# Side-chain substitutions in a nanobody against DNA gyrase subunit A

The target is DNA gyrase subunit A from Tsukamurella.

Target sequence: MTGRDPWITLEQQRARRDILVAIAEAMDHHRDVLEIMFAADDIDGAVAELQARYGWTAHQAAAVTDLQWRRLPRVERERITTALGDLTAEIARVEAEQHNLREL

Starting nanobody, numbered sequentially along the chain: QVQLQESGGGLVQAGGSLRLSCKASGIDFDYVFLTWYRQAPGKERELVALIFSERVPKTVDSVKGRFTISRDNVQNTVYLEMNNLKPEDTAVYYCNAWSLLSGRDYWGQGTQVTVSS

In silico complex, binder last:
Amino acid sequence: MTGRDPWITLEQQRARRDILVAIAEAMDHHRDVLEIMFAADDIDGAVAELQARYGWTAHQAAAVTDLQWRRLPRVERERITTALGDLTAEIARVEAEQHNLREL
Amino acid sequence: QVQLQESGGGLVQAGGSLRLSCKASGIDFDYVFLTWYRQAPGKERELVALIFSERVPKTVDSVKGRFTISRDNVQNTVYLEMNNLKPEDTAVYYCNAWSLLSGRDYWGQGTQVTVSS
């Protein structure tokens, strides 16, 4: 757990989480994702199909198309899922803090 | 050891342009979420632009159409191209890198941008 930098905005943290969520989901559906990639004529077509299939934003789909093969072995996948878990917990803490400040 | 070095700041007249650079070393640049922040005197540091995938940059509404973030993964560098600068853009600009692999944030020391009328 890194020390909380008060300057990192919740918007930025949510953008980070969105990327990790899409990468983790892609790893869970790797066969379908690969089939989409191989069936596409170009990268724009792959991104569009990933968005349609998974409901991802363009931001998320682009990150999935950038996923490196070397991140797929179990230990590498676990680094991504650990990062997602940690960030999700941090976002929850920040959201609780902001709610409490507004109630004061 | 991870290091971020910003450059390209300076004094410019309103309506002018600057290109900020932030060069990273000691980090797996392919798996970092990159952000530019700025802090004007007496104000909180605020988000300006962010990028993860080079094809999908994002800027905040107040600078949309004037600022462009981009990244060069060969040079391990993130850029902020600033056009049509206004006095309210005067601030210290900070580069942030968040590593997906370590979960850590890294910051540069900042570069001053001053826009005179």

All structures and substitution effects here are computed predictions, not measurements.

## The CDR3 loop

The first variant, L101E, replaces a binder leucine that rests against the target's Arg71. The predicted interface is about as stable as before. The glutamate forms salt bridges with target Arg71 and Arg79 but also sits near target Glu76, whose repulsion may cancel the benefit. The starting nanobody remains the parent sequence.

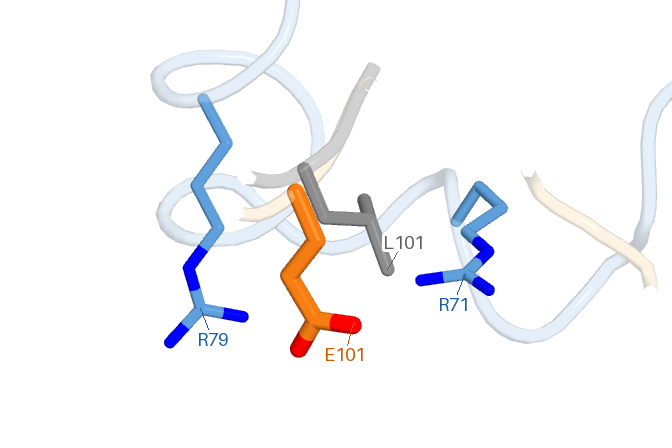
L101E beside target Arg71 and Arg79, with the old side chain gray, the new one orange and target residues blue. In every panel, a dashed line is a polar contact in that particular model; some don't hold up in repeat predictions, and the text doesn't count them.

R104S changes an arginine with no lasting contact to the target. With serine in place, the nanobody is expected to bind much as before. Serine finds no partner either, which probably explains the indifference, and the parent stands.

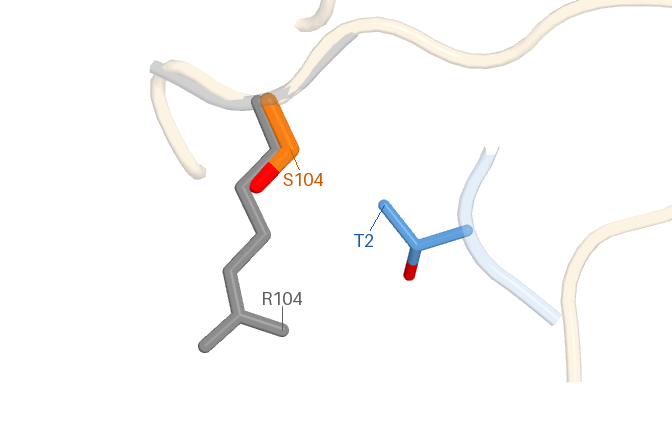
R104S, shown with target Thr2.

L100A shortens a side chain lying against target Leu20. The target is predicted to be bound about as well as by the parent, which is retained. Alanine still reaches Leu20, and binder Phe52 picks up target Ile23, so leucine's extra length seems dispensable.

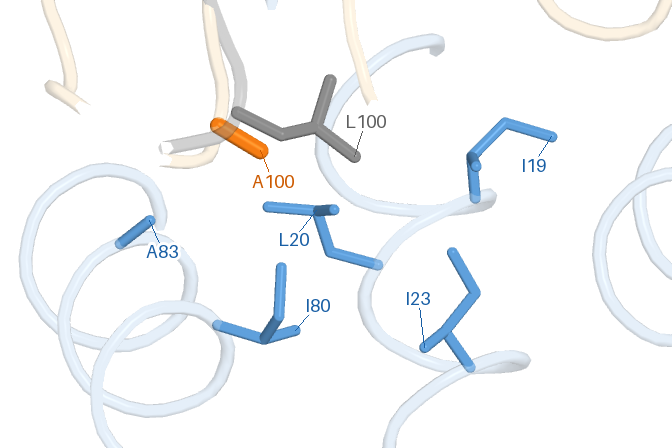
L100A among target Ile19, Leu20, Ile23, Ile80 and Ala83.

## The CDR2 loop

S53G removes a serine side chain from a residue that touches target Ala62 and hydrogen-bonds to the target's Asp66 and Ala63 backbone. Here, predicted binding gets worse. Glycine only grazes Asp66, while binder Tyr31 and Phe33 lose target Ile80 and Ala15, respectively. The missing hydroxyl is a likely cause, perhaps along with a more flexible loop. Serine stays.

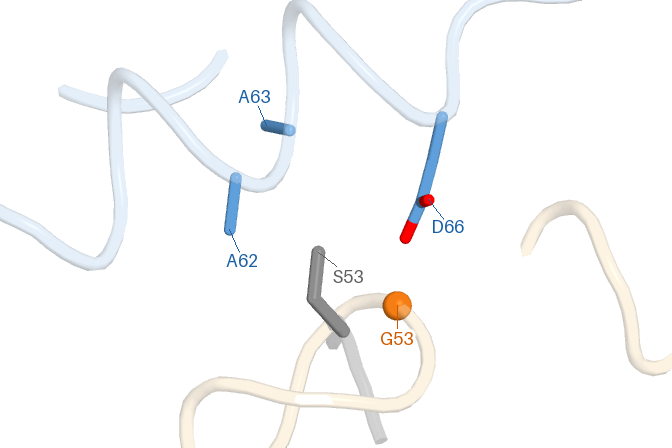
S53G with target Ala62, Ala63 and Asp66.

S53L exchanges that same hydrogen-bonding serine for a larger, nonpolar residue. In this variant, modelled recognition of the target is poorer, and it is set aside. Leucine merely brushes target Ile23 and Ala63, and binder Tyr31 again loses target Ile80. Hydrophobic bulk apparently cannot replace the polar bonds.

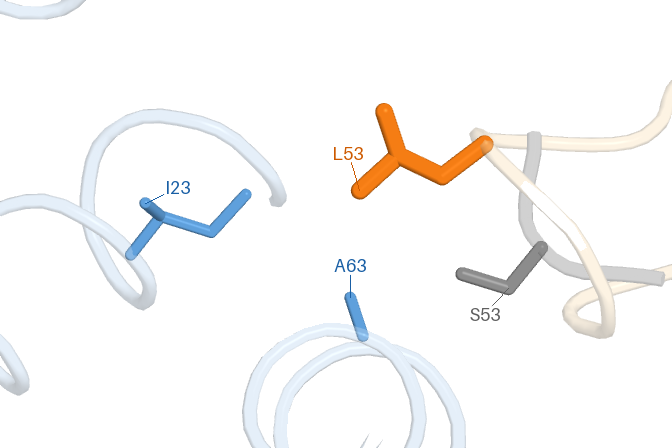
S53L near target Ile23 and Ala63, with the old binder superimposed on the new pose.

K58N replaces a lysine that forms a salt bridge with target Glu11. Predicted affinity is essentially unaltered, so the parent is kept. Asparagine makes no persistent contact, suggesting that the bridge is worth little, as is common when charged groups must shed water to pair.

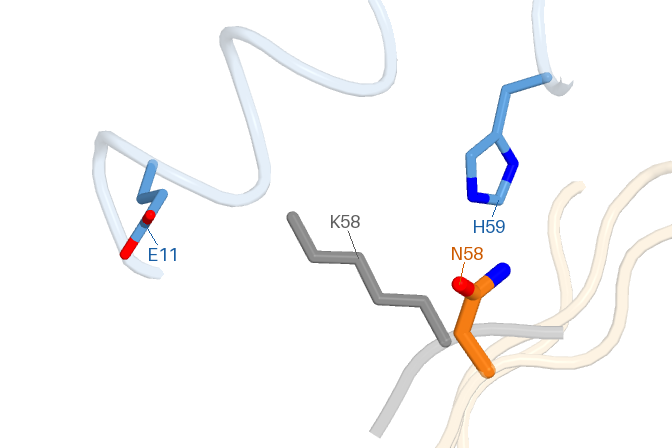
K58N with target Glu11 and His59.

K58T puts threonine in place of the same Glu11-paired lysine. The modelled interface is more stable, and this variant becomes the parent sequence. Thr58 hydrogen-bonds to target His59. Since asparagine also gives up the salt bridge and gains nothing, the new bond is the likelier source of the improvement.

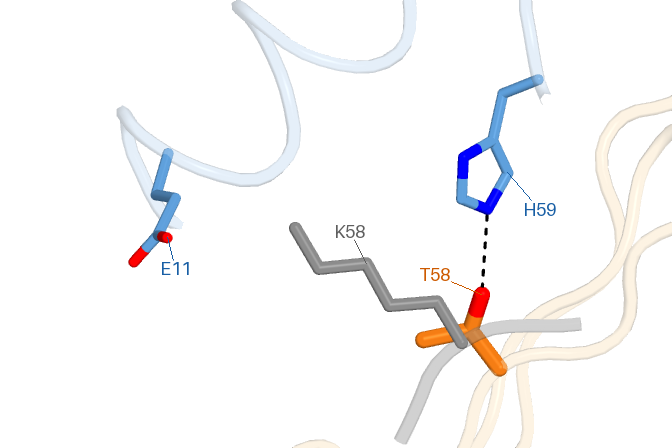
K58T with target Glu11 and His59.

S53K returns to the serine, which in the new parent touches target Ala62 and hydrogen-bonds to target Asp66. With lysine there, the nanobody is expected to bind about as tightly, and the substitution is not carried forward. Lysine lies against Asp66 and forms a salt bridge with it. CDR1 contacts also shift: binder Asp28 loses target Arg70, and binder Tyr31 trades target Gln68 and Arg71 for Ile23, Leu67 and the Ala63 backbone. Keeping a polar link to Asp66 may be what separates lysine from glycine and leucine.

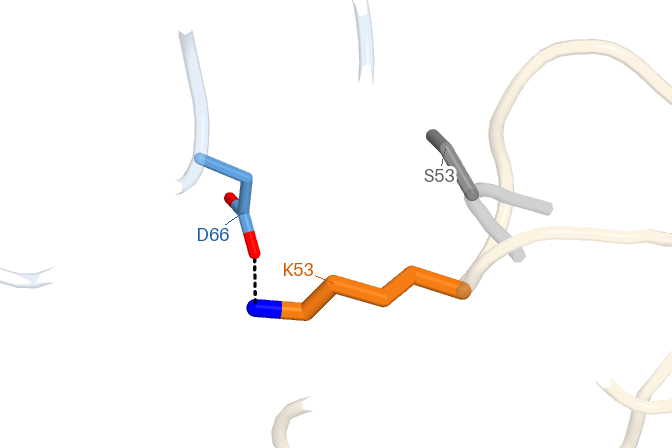
S53K with target Asp66, the old binder overlaid on the new pose.

S53G is now tried alongside Thr58, again removing the hydroxyl that bonds to target Asp66. The target is predicted to be bound less well than by the parent, so serine remains. Glycine hardly reaches Asp66, and binder Tyr31 moves from target Gln68, Arg71 and Ile80 to Ile23, Asp66 and Leu67. A penalty in both backgrounds strengthens the case for a polar anchor here.

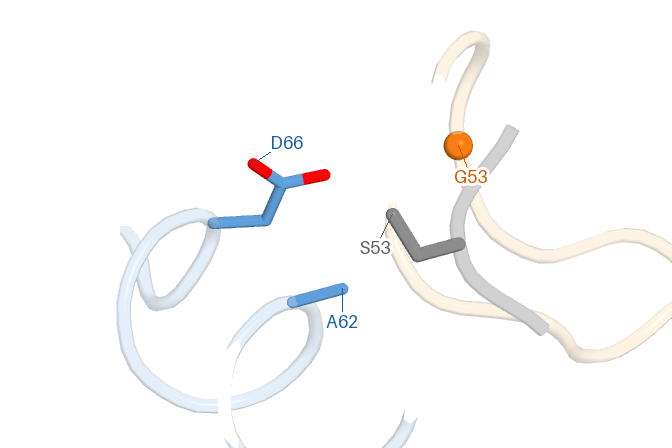
S53G in the Thr58 background, with target Ala62 and Asp66.

## CDR3 and CDR2 along the target helices

N96V replaces a CDR3 asparagine hydrogen-bonded to target Arg16. Computed binding gets worse, and the variant is dropped. Valine has no stable contact with the target, although binder Tyr37 gains a hydrogen bond to the backbone of target Trp7. The probable cost is the amide, since valine's side chain offers arginine no acceptor.

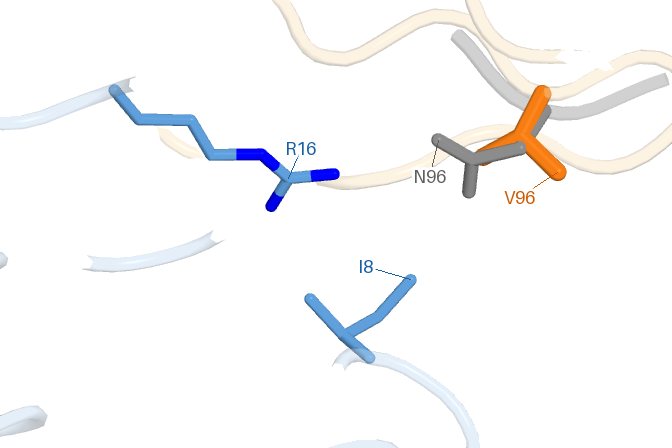
N96V with target Ile8 and Arg16.

V56Y enlarges a CDR2 valine that leans on target His59. Predicted recognition is intact but no better, leaving the parent unchanged. Tyrosine spreads over target Ala58, His59 and Ala62 and adds a backbone hydrogen bond to His59, while binder Ser53 regains its bond to the target's Ala63 backbone. These contacts do not explain why nothing is gained.

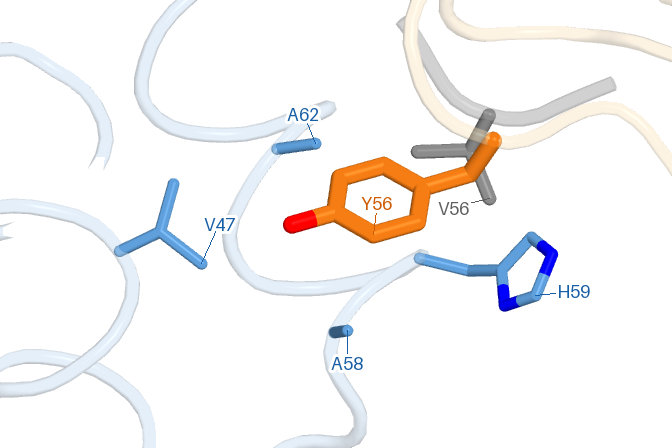
V56Y with target Val47, Ala58, His59 and Ala62.

L101S shrinks the CDR3 leucine, which in this parent only skims target Arg71 and Ile80. Predicted affinity is improved, and Ser101 joins Thr58 in the parent sequence. Serine itself makes only glancing contact with target Arg71 and Arg79. Elsewhere, binder Leu100 gains target Ile80 and binder Gln39 gains target Trp7, while binder Tyr31 loses target Gln68. A small polar residue may suit this charged surface and let the neighboring leucine settle.

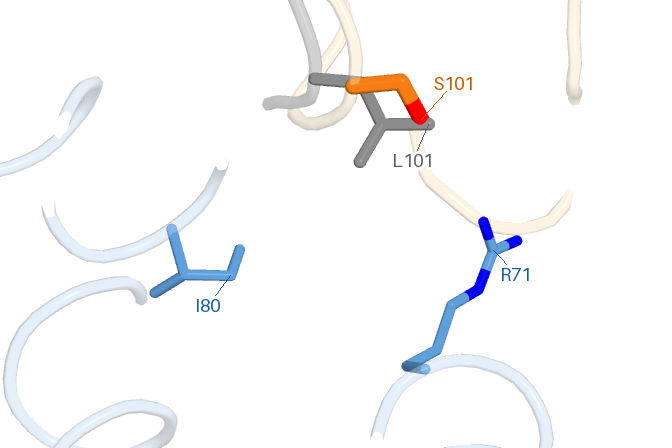
L101S with target Arg71 and Ile80.

G103N adds a side chain at a CDR3 glycine that has no consistent target partner. The computed interface is about as stable as before, and glycine is retained. Asparagine contacts target Met1 and Ala83 and hydrogen-bonds to target Asp86. Binder Phe52 gains target Ile23, and binder Arg55 swaps a salt bridge with target Asp44 for a hydrogen bond to target Thr65. Gains and losses may simply balance.

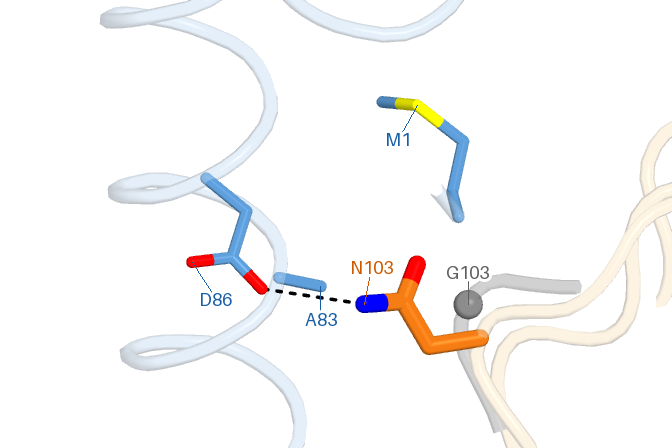
G103N with target Met1, Ala83 and Asp86.

S101W puts an indole ring where serine lightly touches target Arg71 and Arg79. With this substitution, the nanobody is predicted to bind more loosely, so Ser101 stays. Tryptophan lies across target Arg71, Glu76, Arg79 and Ile80, but binder Leu100 loses Ile80, and binder Arg55 leaves target Asp44 for Ala62, Thr65 and Asp66. Taken with leucine and glutamate, this suggests that small size matters here, perhaps because bulk shields charged groups from water.

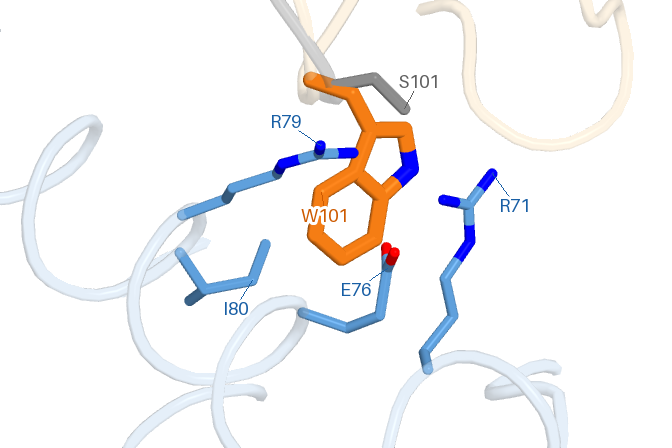
S101W with target Arg71, Glu76, Arg79 and Ile80.

D105H replaces a CDR3 aspartate that sits against target Ile8 and forms a salt bridge with target Arg16. The target is predicted to be bound far more weakly than by the parent, and aspartate is kept. Histidine still touches Ile8 and hydrogen-bonds to Arg16, but the charge pairing is gone. Binder Phe33 and Leu100 also lose target Ala15 and Ile80, respectively. Arg16 appears to need a negative partner, for which a hydrogen bond alone is a poor substitute.

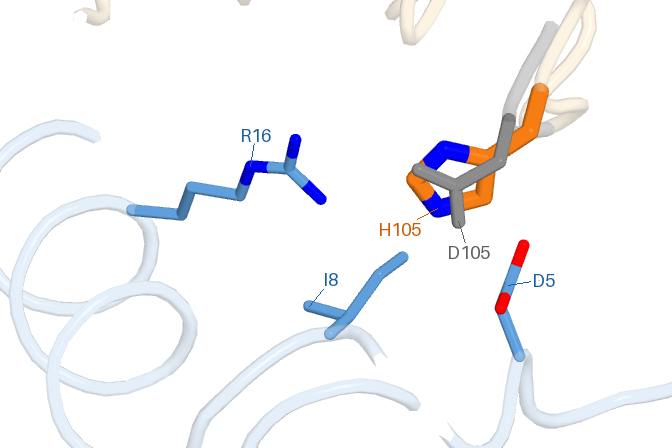
D105H with target Asp5, Ile8 and Arg16.

## The CDR1 loop

F33W enlarges an aromatic ring that rests on target Ala15, Arg16 and Ile19. Predicted binding gets better, and the substitution is carried forward. Tryptophan keeps Ala15 and Ile19 but not Arg16. Binder Tyr31 gains target Leu67, and binder Arg55 trades target Asp44 for hydrogen bonds to Thr65 and the Ala62 backbone. Binder Thr35 and Phe52 lose their packing against target Gln12 and Ile19, respectively. The broader ring may cover this helix better, though the contacts point to no single cause.

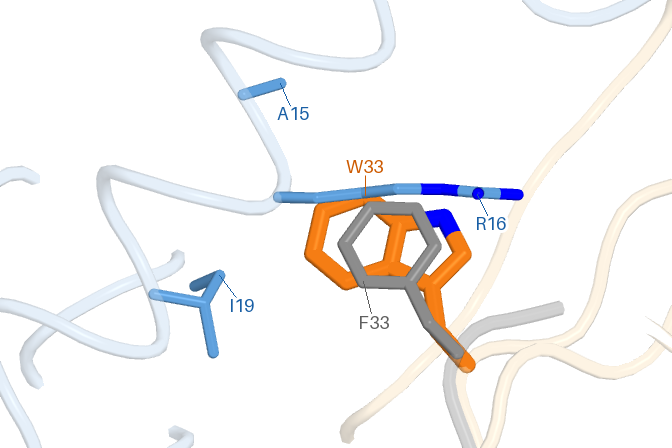
F33W with target Ala15, Arg16 and Ile19.

## The interface as a whole

The best design is F33W/K58T/L101S. It is predicted to bind far better than the starting nanobody, with a confidently modelled interface.

Final sequence: QVQLQESGGGLVQAGGSLRLSCKASGIDFDYVWLTWYRQAPGKERELVALIFSERVPTTVDSVKGRFTISRDNVQNTVYLEMNNLKPEDTAVYYCNAWSLSSGRDYWGQGTQVTVSS

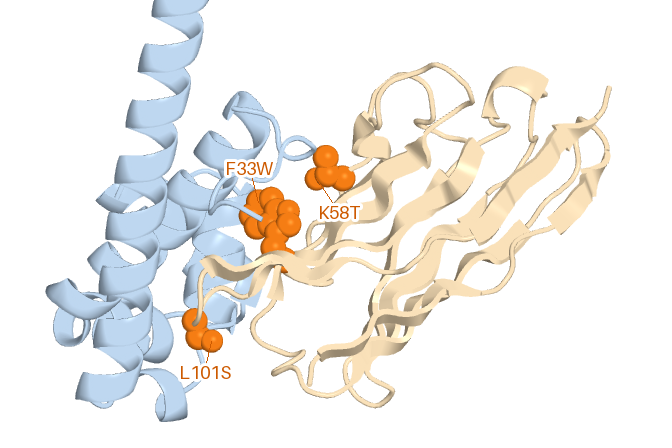
The final complex, with the target pale blue, the binder pale orange and the F33W/K58T/L101S side chains as orange spheres.

The predictions favor a binder that meets target Arg16 with an acidic residue at position 105 and a hydrogen-bonding amide at 96, and gives target Asp66 a polar partner at 53. They also favor threonine at 58 to reach target His59, tryptophan at 33 over target Ala15 and Ile19, and a small polar residue at 101. Around these lie contacts that no substitution tests: binder Asp28 with target Arg70 and Arg71, binder Trp98 with target Arg16, Leu20 and Leu87, and binder Trp107 with target Asp5, Trp7 and Ile8.

On the binder, the predictions argue against losing the charge at 105, valine at 96, glycine or leucine at 53, and a bulky aromatic at 101. Positions 56, 100, 103 and 104 tolerate the substitutions tried, but added contacts at 56 and 103 bring no predicted gain in binding.